Changing a minibinder against the PqqA binding protein

The target is the PqqA binding protein from Hyphomicrobiales.

Target sequence: MSGEAPPLSPAVVPRLPRGVRFSRDEARGRFVLLAPERILEPDEIAVEILRRIDGEATLGEIVDQLARDFAAPREEVAADVEEFLRGLNEKGMIEL

Starting binder sequence: MEEEFKKLIKKLLKSKLSVEEVLVSIKEWLVIELGIDDYDEALEEELEYMDILLKYPGLTEEFKEKLRKRRDRIKKRAQ

Every structure and outcome here is a prediction, and none comes from measurement.

What happens with Glu21 to Leu? In the starting binder, our parent sequence, this helix 2 glutamate forms a salt bridge with the target's Arg18.

Prediction: Affinity falls sharply in the model, and no reliable binding pose emerges. Leucine cannot pair with arginine's charge, which probably explains the loss. The parent sequence stays.

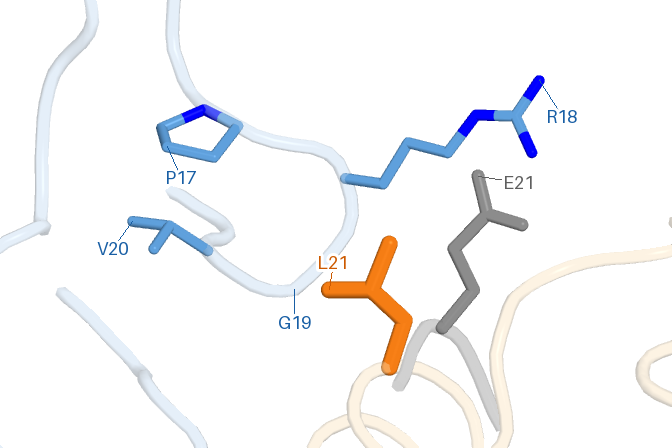
Glu21 to Leu near the target's Arg18, with the old side chain gray, the new one orange and target residues blue. Dashes in these pictures mark polar contacts in a single prediction; the discussion ignores those that don't recur across predictions.

What about Ser18 to Asp, Glu28 to Tyr and Ile32 to Tyr together? Ser18, in a loop, grazes the target's Arg18. On helix 2, Glu28 pairs with the target's Arg21 and hydrogen-bonds to its Ser23, while Ile32 rests on its Asp25.

Prediction: This candidate is expected to be a much weaker binder, with no dependable pose. Lost charge pairing or crowding by the tyrosines could be responsible. All three changes are dropped.

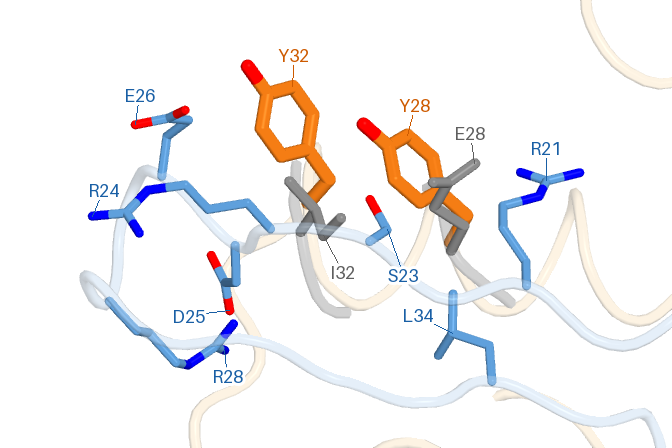
Glu28 to Tyr and Ile32 to Tyr near the target's Arg21, Ser23 and Asp25.

How do Glu21 to Gln, Lys27 to Ile and Glu28 to Asp fare? The glutamates pair with the target's Arg18 and Arg21, and Lys27, on the same helix, lies against its Leu34, Pro36 and Ile39.

Prediction: The modelled interaction gets far weaker and the pose is uncertain, so the parent sequence stands. Glutamine lacks the charge and aspartate has less reach, so both salt bridges may suffer.

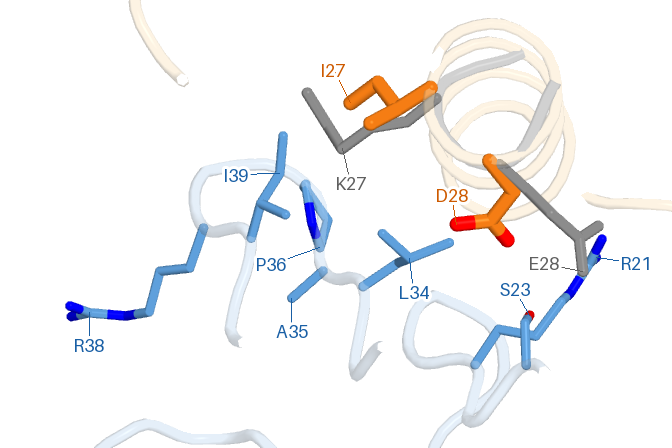
Lys27 to Ile and Glu28 to Asp near the target's Arg21, Leu34 and Ile39.

What does Val24 to Phe do? This helix 2 valine sits against the target's Gly19, Arg21 and Leu34.

Prediction: The change is expected to reduce affinity greatly and is discarded. No convincing pose remains, perhaps because the ring is too large for a space that suits valine.

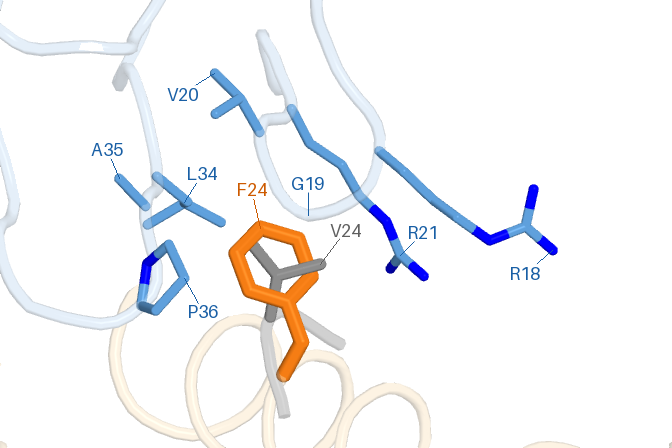
Val24 to Phe near the target's Gly19, Arg21 and Leu34.

And Val31 to Glu? Further along helix 2, Val31 touches Val32 on a target strand.

Prediction: This is predicted to destabilize the complex severely, leaving no clear pose. A charge is probably costly against that nonpolar surface, and the valine stays.

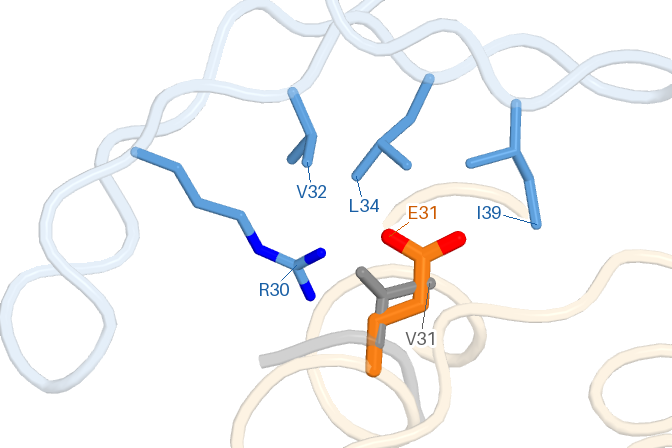
Val31 to Glu near the target's Val32, Leu34 and Ile39.

What comes of combining Val24 to Ile, Lys27 to Glu and Glu28 to Tyr? All three original residues touch the target's Leu34, and Glu28 also engages its Arg21 and Ser23.

Prediction: Predicted affinity falls steeply, and the binder cannot be placed with confidence. Losing Glu28 is one plausible cause, though the effects cannot be separated. None is kept.

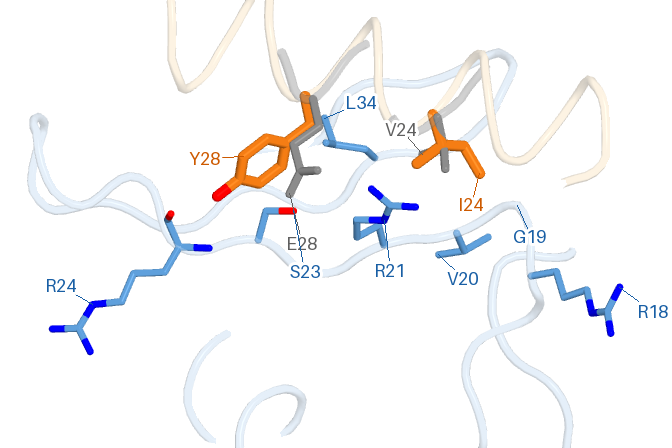
Val24 to Ile and Glu28 to Tyr near the target's Arg21, Ser23 and Leu34.

How does Glu21 to Ile compare with the parent sequence? This again replaces the partner of the target's Arg18.

Prediction: A much weaker binder is expected, with no reliable pose, and Glu21 remains. Isoleucine and leucine fare alike, pointing to the missing charge more than to shape.

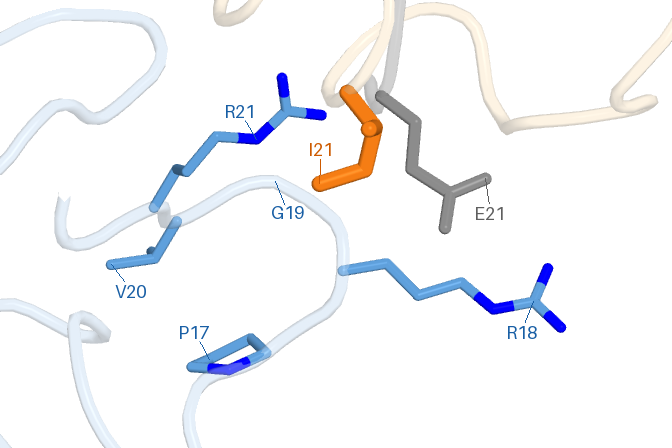
Glu21 to Ile near the target's Arg18 and Gly19.

What is the effect of Glu20 to His? This helix 2 residue only brushes the target's Gly19.

Prediction: The modelled interaction gets much weaker and loses its defined pose, so the change is set aside. So light a contact does not explain the result.

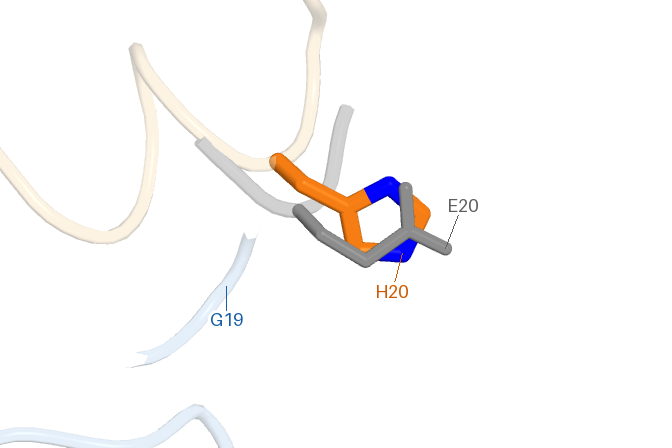
Glu20 to His near the target's Gly19.

What about Glu28 to Ala alone? The glutamate reaches Arg21, Ser23 and Leu34 on the target's strands.

Prediction: It is expected to reduce affinity sharply, with no trustworthy pose, and is rejected. Alanine adds no bulk, so the likely cause is losing the salt bridge, hydrogen bond and packing.

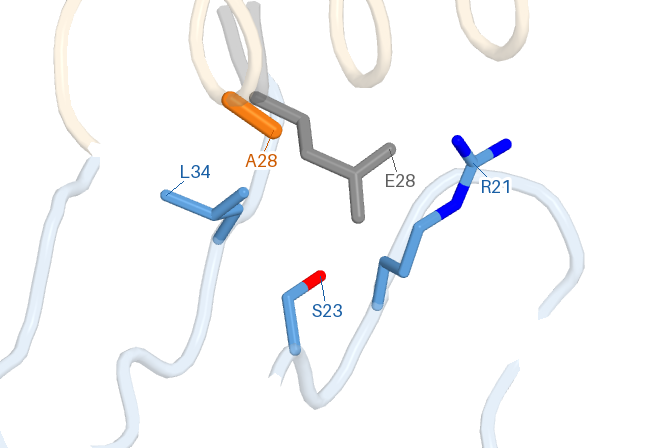
Glu28 to Ala near the target's Arg21, Ser23 and Leu34.

How does the binder respond to Lys27 to Leu, Glu28 to Ile and Leu34 to His? Lys27 lies on the target's Leu34, Pro36 and Ile39, and Glu28 pairs with its Arg21. The binder's own Leu34 skims the target's Arg28.

Prediction: The set is predicted to destabilize the complex greatly and is dropped. The pose is unresolved. Losing Glu28 may be enough, so this says little about the other changes.

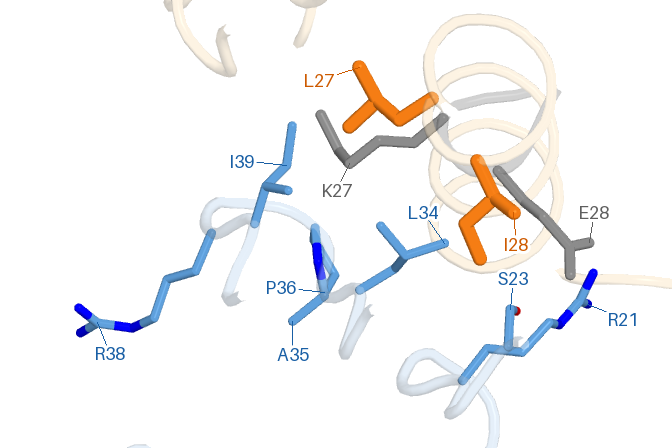
Lys27 to Leu and Glu28 to Ile near the target's Arg21, Leu34 and Ile39.

What happens with Val24 to Glu? The valine contacts the target's Gly19, Arg21 and Leu34.

Prediction: Predicted affinity falls a long way, no firm pose is found, and Val24 stays. Together with the phenylalanine result, this suggests a site suited to a compact nonpolar group, despite the nearby arginine.

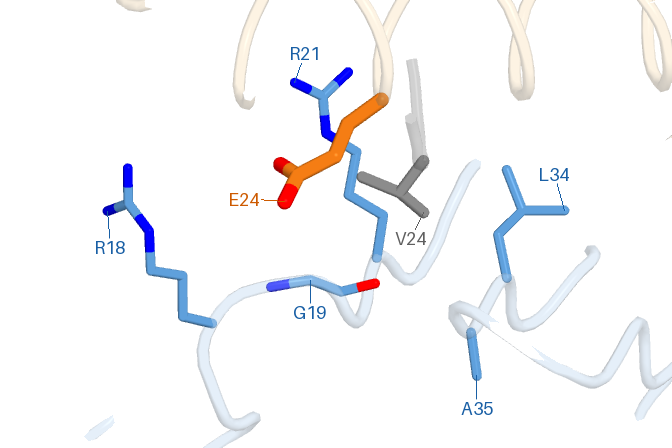
Val24 to Glu near the target's Gly19, Arg21 and Leu34.

What does Glu46 to Phe do? This helix 3 residue has no consistent contact with the target.

Prediction: The change is expected to enhance affinity greatly, and the candidate becomes the parent sequence. Phe46 and the binder's Leu23 now rest on the target's Pro36, and Lys27 hydrogen-bonds to that proline's backbone. Lys27 leaves the target's Leu34, and Tyr39 stops packing on its Glu37 and Arg38. An aromatic ring suits proline's nonpolar face and may help seat this loop.

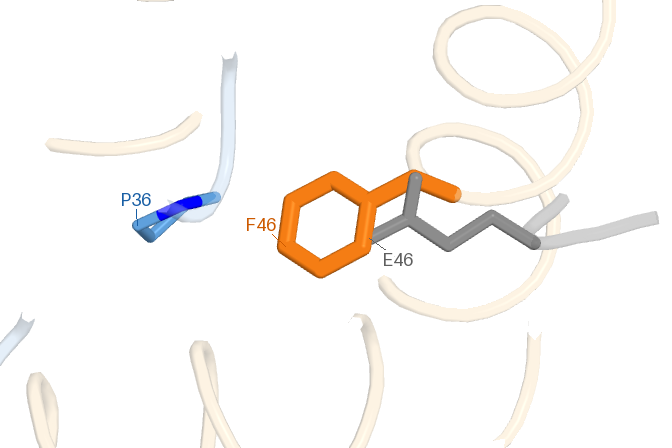
Glu46 to Phe near the target's Pro36.

How do Glu20 to Thr, Glu28 to Met and Ile36 to Thr fare? Glu20 lightly touches the target's Arg18, Gly19 and Pro36, and Ile36, in a loop, grazes its Ile39. Glu28 still holds the target's Arg21 and Ser23.

Prediction: The modelled interaction gets far weaker, without a credible pose, and the parent sequence is unchanged. Methionine has length but no charge, which fits the earlier losses at position 28, though the threonines may contribute.

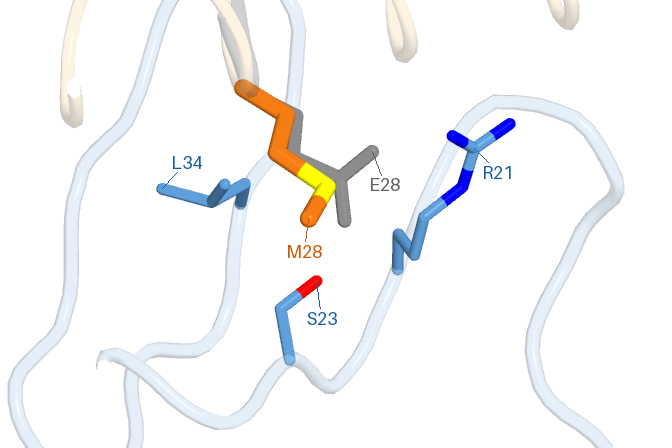
Glu28 to Met near the target's Arg21, Ser23 and Leu34.

What about Leu12 to Ala, Lys27 to Leu and Arg70 to His? Leu12, on helix 1, has no lasting target contact. Lys27 touches the target's Ile39 and Pro36, bonding to the latter's backbone, and Arg70, on helix 4, forms a salt bridge with its Glu37.

Prediction: This candidate is expected to be a stronger binder and becomes the parent sequence. Leu27 packs against the target's Leu34 and Ile39, while His70 lies on its Pro36 and Glu37 and hydrogen-bonds to the glutamate. Ala12 makes no steady contact, and the binder's Val24 gains the target's Ala35 and Pro36. Better nonpolar packing may outweigh the lost salt bridge, but no single change can be credited.

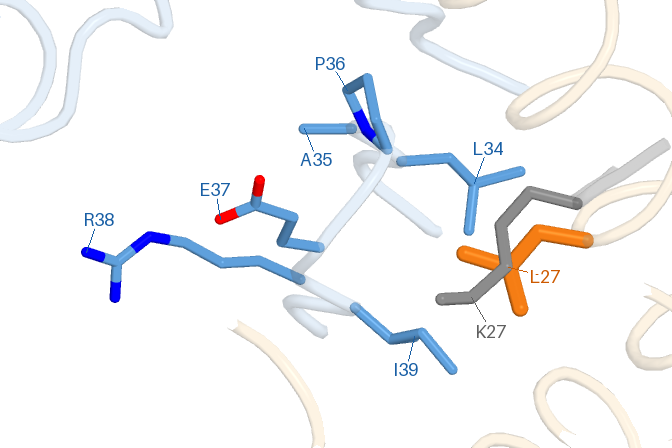
Lys27 to Leu near the target's Leu34, Pro36 and Ile39.

What follows from Leu27 to Met, Asp37 to Thr and Lys55 to Gly? Leu27 covers the target's Leu34 and Ile39, and Asp37, in a loop, pairs with its Arg28 and Arg30. Lys55, on helix 3, makes no regular target contact.

Prediction: Predicted affinity falls, and the changes are not kept. Met27 retains only the target's Ile39, Thr37 just brushes its Arg30, and Gly55 stays clear of the interface. The lost salt bridges are a likely cause, and glycine may also loosen the helix.

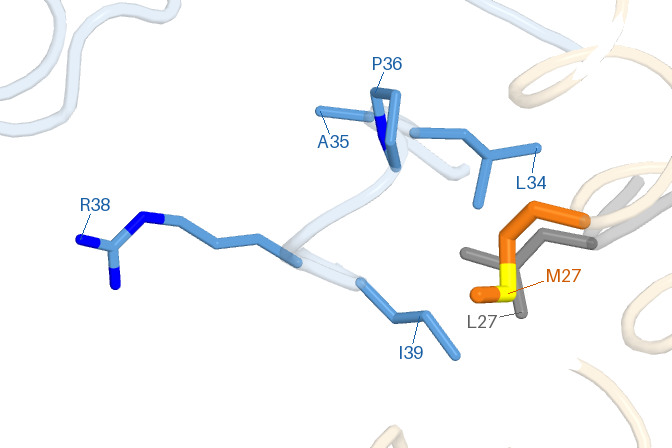
Leu27 to Met near the target's Leu34 and Ile39.

And Tyr39 to Asp? This helix 3 tyrosine hydrogen-bonds to the target's Arg30 and Glu41, and packs against both and its Ile39.

Prediction: The change is predicted to destabilize the complex greatly, leaving no secure pose, so Tyr39 stays. Aspartate probably cannot fill the ring's space, and the target's Glu41 may repel it.

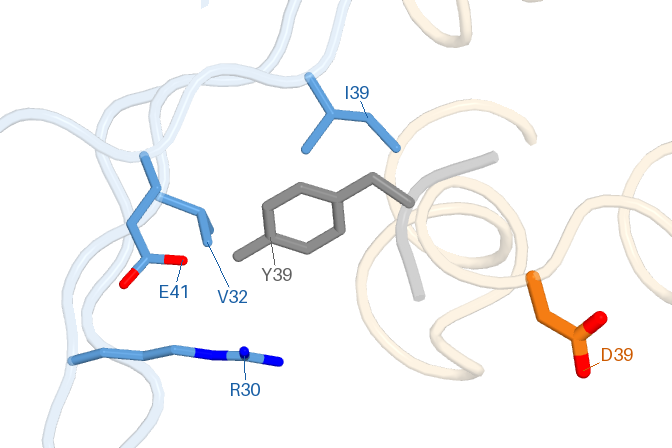
Tyr39 to Asp near the target's Arg30, Ile39 and Glu41.

What do Leu27 to Met, Tyr39 to Asp and Ile74 to Thr do together? Leu27 meets the target's Leu34 and Ile39, Tyr39 spans its Arg30, Ile39 and Glu41, and Ile74, on helix 4, rests on its Glu37.

Prediction: The candidate is expected to be a much weaker binder and is discarded. Met27 keeps leucine's partners, but Asp39 holds only the target's Ile39, and Thr74 grazes its Pro36 and Glu37. The binder's Asp37 also loses its salt bridges. Tyr39 to Asp, damaging alone, is the likeliest cause.

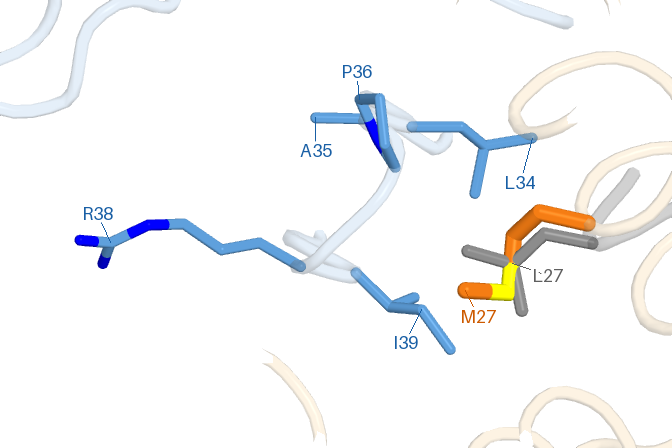
Leu27 to Met near the target's Leu34, Pro36 and Ile39.

The best design carries Leu12 to Ala, Lys27 to Leu, Glu46 to Phe and Arg70 to His. It is expected to be a much stronger binder than the start, with a confidently modelled interface.

Final binder sequence: MEEEFKKLIKKALKSKLSVEEVLVSILEWLVIELGIDDYDEALEEFLEYMDILLKYPGLTEEFKEKLRKHRDRIKKRAQ

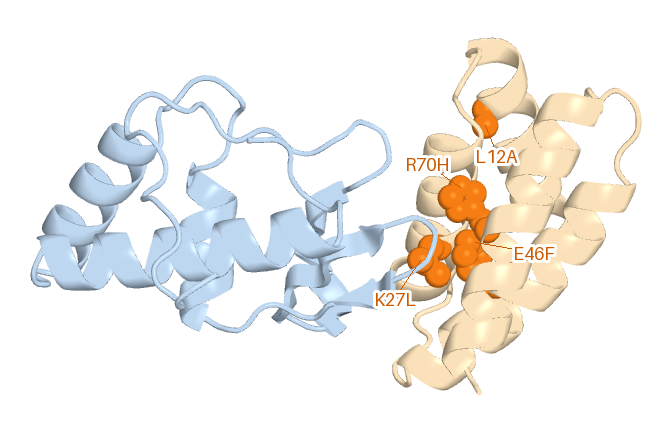
The final complex, with the target pale blue, the binder pale orange and side chains that differ from the start as orange spheres.

The predictions favor acidic side chains facing this target's arginines: Glu21 for Arg18, Glu28 for Arg21 and Ser23, and, less certainly, Asp37 for Arg28 and Arg30. They also favor nonpolar cover for the target's Leu34, Pro36 and Ile39, with a compact Val24 and, on evidence from a combined change, Leu27. Phe46 brings a large predicted gain, although its contact with the target's Pro36 is not steady in the final design.

Tyr39 supplies a ring and hydrogen bonds between the target's Arg30 and Glu41, while the binder's His70, Arg73 and Arg77 offer polar or positive partners to its Glu37. The predictions argue against removing the acid at binder positions 21 or 28, putting a large ring at 24 or histidine at 20, and introducing an acid at 24, 31 or 39.